Engineer: The target is a WYL domain-containing protein from an Actinomycetota bacterium: MRSAVQKLSAVLGEGEVSAVEVALGPADPRILQVLQQAAGASSVLALSYFSYGRDQATDREVDPYSVLSREGHWYLLAYCHLMEAERLFRVDRVQKAELTGDSFDPPDLISQVGATLSGTSRSVELIGPESISWVADAYPYDVFEQNPDGTVRLVLPVTATPWLERLLLRLDPSTVATDGLSGESLNRVRSAAAQRILNRYLPR

The starting nanobody, numbered sequentially along its chain, is: DVQLQESGGGLVQAGGSLRLSCAASGSTSGIDPMGWWRQAPGKEREFVARILRLDFIRLADSVKGRFTISIDSAENTLALQMNRLKPEDTAVYYCFAIGDTKYWGQGTQVTVSS

Computed backbone of the complex, before any changes:
């Protein structure tokens, strides 16, 4: 009998998760690197950014505070000079990011962001068939390796449990997932999440 | 493209509570943050609170511990719960939202009597 994870994957299909915002492409690794560099150095950035409902990017300068991952997307938390407000920018909507050469005085980020930005980094290690290589095309990662037995190894930063659960549900069920901090297996987390979704979506 | 409509203002005695709401309509996709500014008679508009996606909340020091900001994402409705109101909280309260541009509501009057 197929596991709850396998059964859910078969039921949900492409059409159930195919929303316009979900279909956005992965973040460009070079843009993500520039954003992370600028946030770490408190350097002002010039962004070309696609806003919702527009077919052209608009330009703005921002003070980048932090780069974070949530719900399958990378975000930049930044002060936007144009809007004179703090904003979350989707990294996959950033067309260009360039250092301006200017610096800013960063605020106390502890009061604005969760503990994952001020504490120990969370990560997940994935070991599975080559079919999970799409993860490296979709999300920034710390490690991507091909093992001699034909499996691949990926290590990704993780900041949110709901995002991690969604990722685990999209992976080939044979994938071994471990928490990068504790070393604990995440298969029980994946199975429990799949069972909760089956209880809500499928009549019994 | 976005219209913001505040409600819930009124007259209340000091120590009382009010709950303001701000309903967003129109092209509301991509709005983030939402929040509140206020303007007392003869004073400049001042920041009260804002909420970003992912629950990043900022409150002005003058309202911390008394005011709570929240958003009902299903209805695109922002709320400001105001407790232990003081006469100094008397002002017109404006909802704001950031999308492709800055959007402001028309304001709702809050009056706190002694």
């Amino acid at each position: 009998m197929r596991s709850a994870v396998q059964k859910l994957s078969a039921v949900l299909g492409e059409g159930e998760v195919s929303a316009v915002e979900v279909a956005l492409g992965p973040a460009d690794p070079r843009i993500l690197q520039v954003l992370q560099q600028a946030a770490g150095a408190s350097s002002v950035l010039a962004l070309s950014y696609f806003s919702y409902g527009r077919d052209q990017a608009t330009d703005r300068e921002v003070d980048p505070y932090s780069v974070l991952s949530r719900e399958g997307h990378w975000y930049l938390l930044a002060y936007c000079h144009l809007m004179e407000a703090e904003r979350l920018f989707r990294v996959d909507r950033v067309q260009k990011a360039e250092l301006t050469g200017d610096s800013f005085d960063p605020p106390d980020l502890i009061s604005q962001v969760g503990a994952t930005l001020s504490g120990t980094s969370r990560s997940v290690e994935l070991i599975g068939p080559e079919s999970i290589s799409w993860v490296a095309d979709a999300y920034p990662y710390d490690v991507f390796e091909q093992n001699p037995d034909g499996t691949v190894r990926l290590v990704l930063p993780v900041t949110a449990t709901p995002w991690l659960e969604r990722l685990l549900l999209r992976l080939d069920p044979s994938t071994v997932a471990t928490d990068g901090l504790s070393g604990e297996s995440l298969n029980r987390v994946r199975s429990a999440a799949a069972q909760r979704i089956l209880n809500r979506y499928l009549p019994r | 493209d976005v219209q913001l409509q505040e409600s819930g203002g009124g007259l209340v005695q000091a120590g009382g509570s009010l709950r303001l709401s701000c309903a967003a309509s129109g092209s509301t996709s991509g709005i983030d943050p939402m929040g509140w500014w206020r303007q007392a008679p003869g004073k400049e508009r001042e920041f009260v609170a804002r909420i970003l996606r992912l629950d990043f909340i900022r409150l002005a020091d003058s309202v911390k511990g008394r005011f709570t900001i929240s958003i009902d994402s299903a209805e695109n409705t922002l709320a400001l719960q105001m407790n232990r109101l003081k006469p100094e909280d008397t002002a017109v309260y404006y909802c704001f939202a950031i999308g492709d541009t800055k959007y402001w509501g028309q304001g709702t009057q809050v009056t706190v009597s002694s």

Analyst: However plausible, the structures and binding effects here are computed, not measured.

Engineer: Does a candidate with tyrosine in place of Arg53 and tryptophan in place of Phe56, both in CDR2, outperform the starting nanobody?

Analyst: No, it is predicted to underperform. Arg53 only grazes the target, but Phe56 rests against the target's Leu68 and Leu88. The candidate has no reliable pose, so crowding by the larger tryptophan is only a guess.

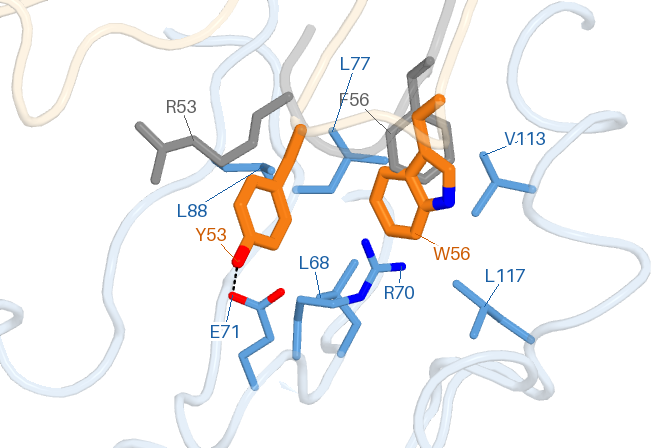
Tyr53 and Trp56 near the target's Leu68 and Leu88, with old side chains gray, new ones orange and target residues blue. These views use one predicted model apiece and draw its polar contacts as dashes; some don't hold up in repeat predictions, and the text doesn't count them.

Engineer: Rank asparagine in place of CDR2's Leu52, plus serine in place of CDR3's Lys102, against the running best.

Analyst: The running best is predicted to bind far more strongly. Leu52 packs against the target's Arg87 and Leu88, while Lys102 touches its Met83 and forms a salt bridge with Glu84. The candidate cannot be placed confidently, and losing either the packing or the charge could explain that.

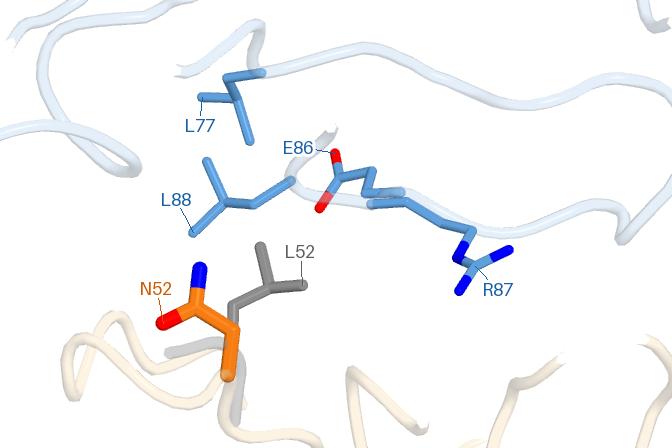
Asn52 overlaid on the earlier pose, beside the target's Arg87 and Leu88.

Engineer: Do threonine in place of Leu52 and alanine in place of CDR3's Ile98 strengthen or weaken binding?

Analyst: They are predicted to weaken it greatly. Ile98 covers the target's Met83, Ala85 and Arg87. No dependable pose emerges, perhaps because both substitutions remove nonpolar surface around that arginine.

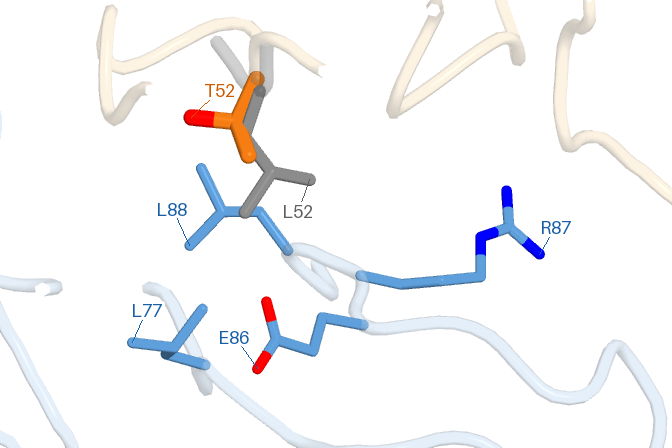
Thr52 overlaid on the earlier pose, near the target's Leu77 and Leu88.

Engineer: Take isoleucine in place of CDR2's Arg50, with isoleucine in place of Gly99 and serine in place of Asp100 in CDR3. Gain, loss or neutral?

Analyst: A large predicted loss. Arg50 forms a salt bridge with the target's Glu86, which isoleucine cannot do. The other two barely reach the target, but may shape their loop. With the pose uncertain, their shares cannot be separated.

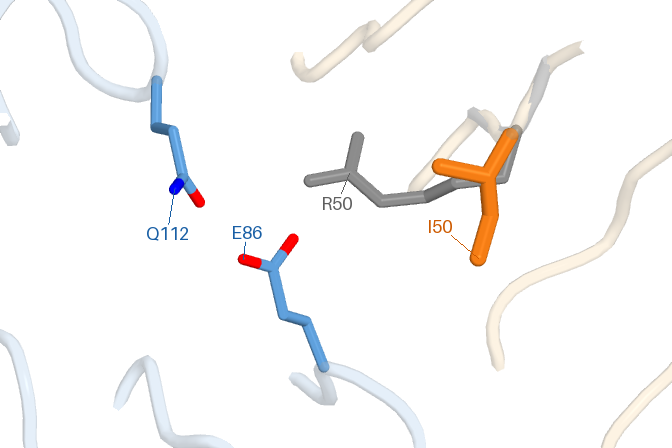
Ile50 overlaid on the earlier pose, with the target's Glu86 and Gln112.

Engineer: Say whether lysine in place of CDR2's Leu54, with serine in place of Ile98, raises binding.

Analyst: It doesn't; predicted binding falls sharply. Leu54 nestles among the target's Arg70, Tyr75 and Leu88, with a backbone hydrogen bond to Arg70. There is no trustworthy new pose, but lysine would bring like charges together, and serine would give up nonpolar packing.

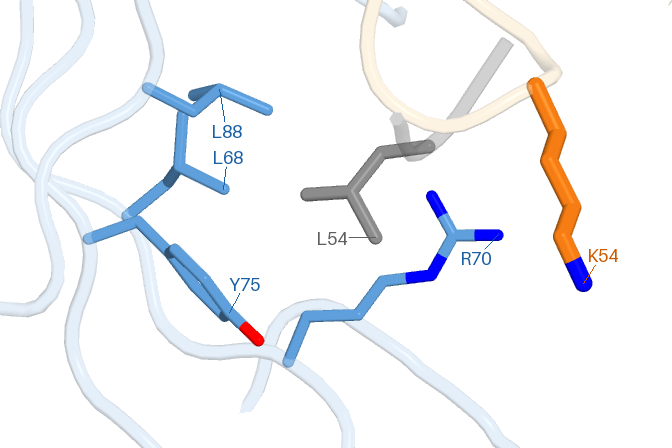
Lys54 overlaid on the earlier pose, among the target's Arg70, Tyr75 and Leu88.

Engineer: Do glutamine in place of Leu54 and tyrosine in place of Phe56 outperform the running best?

Analyst: No, they are predicted to underperform badly. Both original side chains lean on the target's Leu88. The candidate finds no convincing pose, possibly because an amide and a hydroxyl are costly to bury against leucine.

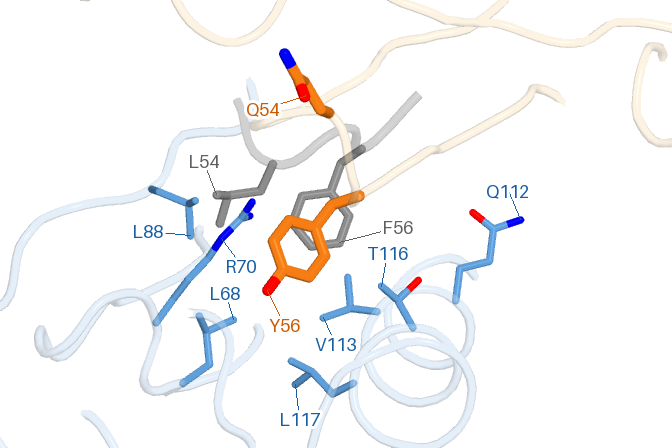
Gln54 and Tyr56 with the target's Leu68, Arg70 and Leu88.

Engineer: Which binds more strongly, the running best or a candidate with asparagine in place of Leu52 and tryptophan in place of Phe56?

Analyst: The running best, by a wide predicted margin, and the candidate's placement is unresolved. Both substitutions again disturb packing on the target's Leu88, though neither appears alone. The starting nanobody remains the running best.

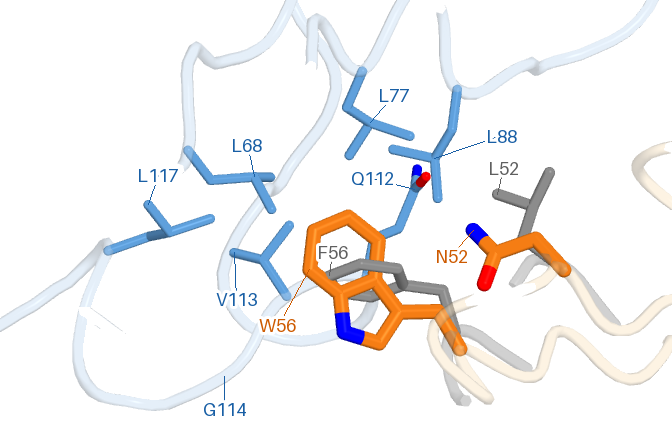
Asn52 and Trp56 overlaid on the earlier pose, near the target's Leu68, Leu77 and Leu88.

Engineer: Do valine in place of CDR1's Pro33 and isoleucine in place of Phe56 strengthen or weaken binding?

Analyst: They are predicted to strengthen it, and both carry forward. Val33 packs against the target's Arg87, which proline only brushes. The pose shifts, and Ile56 meets the target's Leu117 instead of Leu68 and Leu88. The binder's Asp32 trades its backbone hydrogen bond to Arg87 for packing and a salt bridge there, and bonds to Leu88's backbone. This may outweigh the contacts that the binder's Leu52 and Ile98 lose.

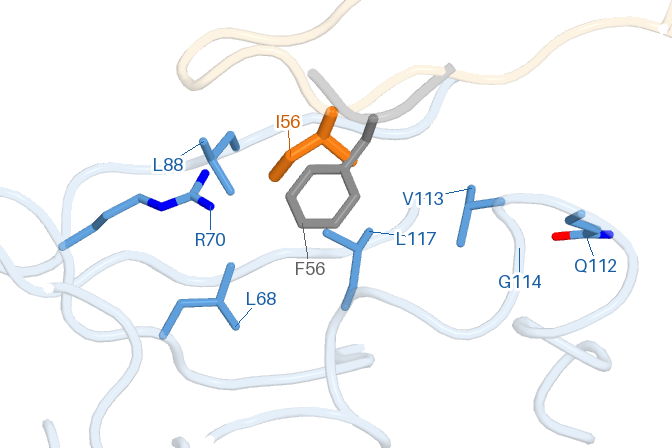
Ile56 with the target's Leu68, Leu88 and Leu117.

Engineer: In CDR2, consider isoleucine in place of Leu54, glycine in place of Asp55 and proline in place of Ile57. Gain, loss or neutral?

Analyst: A predicted gain, and all three stay. Ile54 keeps leucine's contacts, while Gly55 and Pro57, like their predecessors, hardly engage the target. As the pose shifts, the binder's Leu52 gains packing on the target's Leu77 and Leu88, and Ile56 on Thr116, though Ile98 leaves Met83. Glycine and proline may help by reshaping the loop.

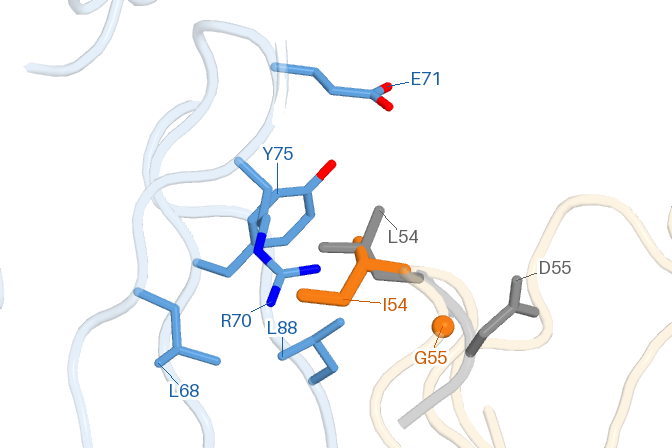
Ile54 and Gly55 near the target's Arg70, Tyr75 and Leu88.

Engineer: Do histidine in place of Arg50 and tyrosine in place of Ile98 raise binding?

Analyst: They don't; predicted binding drops steeply, leaving no credible pose. Histidine, shorter and mostly uncharged, is a poor partner for the target's Glu86. Tyrosine may also be too bulky where Ile98 fits against the target's Ala85 and Arg87.

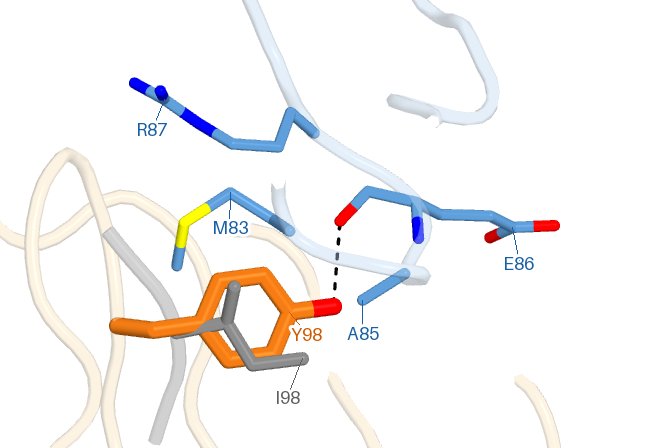
Tyr98 beside the target's Met83, Ala85 and Arg87.

Engineer: Do alanine in place of Val33, methionine in place of Arg53 and isoleucine in place of Pro57 outperform the running best?

Analyst: No, they fall far behind in the predictions. None holds a steady target contact. Val33's packing on the target's Arg87 disappears, as does the binder's Ser29 packing on the target's Tyr52. These losses may outweigh removing Arg53's like charge near the target's Arg90 and restoring Ile98's contact with Met83.

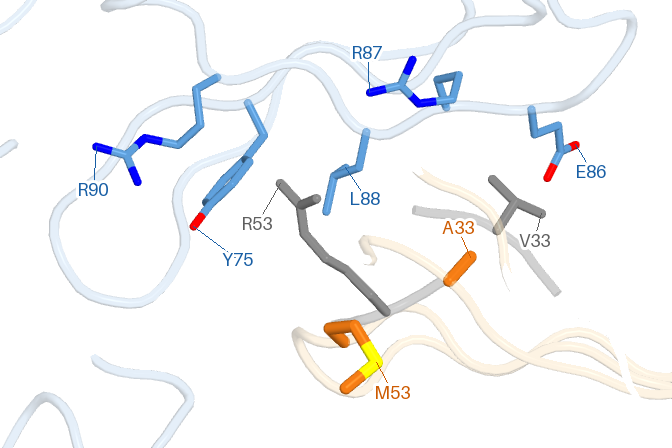
Ala33 and Met53 with the target's Arg87, Leu88 and Arg90.

Engineer: Rank glycine in place of CDR1's Asp32, plus isoleucine in place of Gly99, against the running best.

Analyst: The running best is predicted to be much stronger. Glycine has no side chain to replace Asp32's salt bridge with the target's Arg87. Gly99's backbone also bonds to Arg87, an approach isoleucine might obstruct. The candidate's pose is too uncertain to tell which matters more.

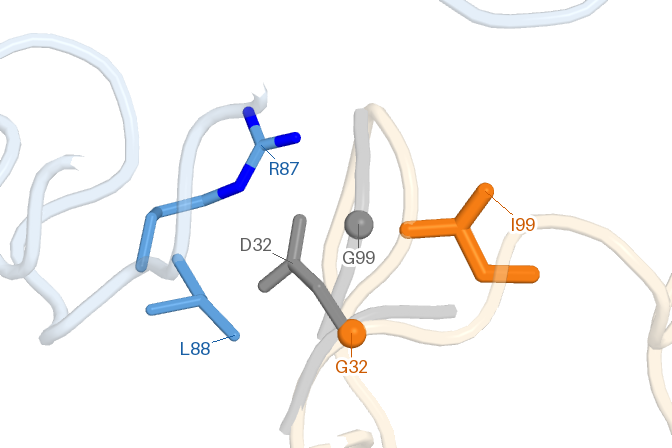
Gly32 and Ile99 overlaid on the earlier pose, beside the target's Arg87 and Leu88.

Engineer: Do alanine in place of CDR1's Ser29 and valine in place of Ile98 strengthen or weaken binding?

Analyst: They are predicted to strengthen it, and both are kept. Ala29 gives up a hydrogen bond to the target's Tyr52 but still packs there. Val98 retains the target's Ala85 and Arg87 and adds Met83, suggesting that a compact branched side chain fits well. Meanwhile, the binder's Arg58 and Lys102 lose packing on the target's Leu109 and Met83, respectively.

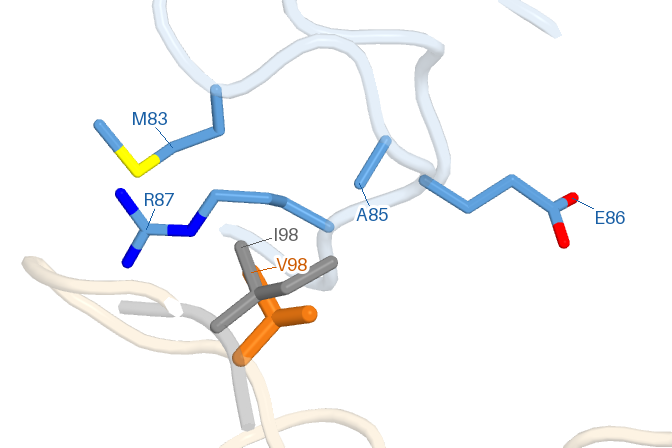
Val98 beside the target's Met83, Ala85 and Arg87.

Engineer: Lysine in place of Arg53 and valine in place of Ile56: gain, loss or neutral?

Analyst: Neutral in the predictions, so neither is adopted. Lysine keeps the charge and the glancing contact with the target's Leu88. The pose shifts and Val56 only skims the target's Thr116, suggesting that Ile56's packing there is dispensable.

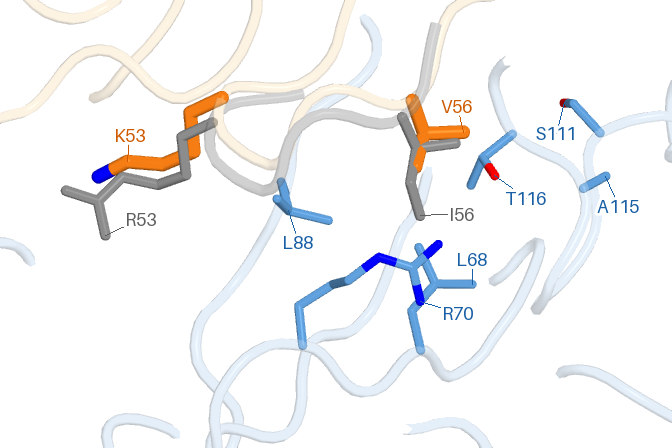
Lys53 and Val56 with the target's Arg70, Leu88 and Thr116.

Engineer: Do serine in place of Arg53 and alanine in place of Leu59, both in CDR2, raise binding?

Analyst: They do, by prediction, and both carry forward. The pose shifts, but Ser53, like arginine, scarcely touches the target's Leu88, and Ala59 loses a faint contact with the target's Gln112. These contacts do not explain the gain.

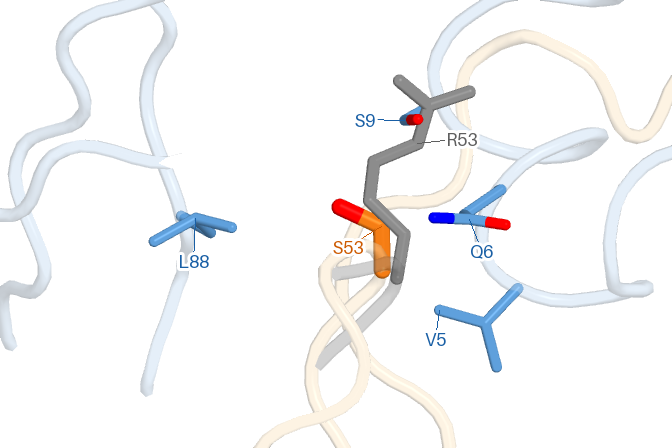
Ser53 and the target's Leu88, with the old binder overlaid on the new pose.

Engineer: Which design is best overall?

Analyst: That candidate, predicted to bind far better than the start, with a confidently modelled interface: DVQLQESGGGLVQAGGSLRLSCAASGSTAGIDVMGWWRQAPGKEREFVARILSIGIPRAADSVKGRFTISIDSAENTLALQMNRLKPEDTAVYYCFAVGDTKYWGQGTQVTVSS

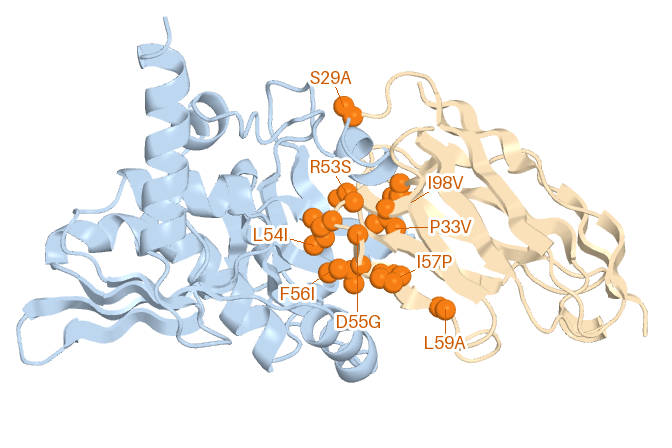
The final complex, with the target pale blue, the binder pale orange and side chains that differ from the start as orange spheres.

Engineer: What does this target want from a binder?

Analyst: The predictions favor branched nonpolar side chains around the target's Arg87 and Leu88. The binder's Val33 and Val98 pack against that arginine, while Leu52 and Ile54 cover the leucine and reach the target's Leu77 and Tyr75. At the edge, Ala29 rests on the target's Tyr52.

They also favor complementary charges: the binder's Asp32 against the target's Arg87, Arg50 and Arg58 against its Glu86, and Asp100 against its Arg54 and Arg60. The binder's Gly99 bonds to Arg87 through its own backbone, and Lys102 bonds to the target's backbone at Met83 and Glu84.

They disfavor polar side chains at binder positions 52 and 54, tryptophan or tyrosine at 56, very small or aromatic residues at 98, isoleucine at 99, and losing the charge at 32 or 50. Every substitution comes with others, so these preferences remain inferences.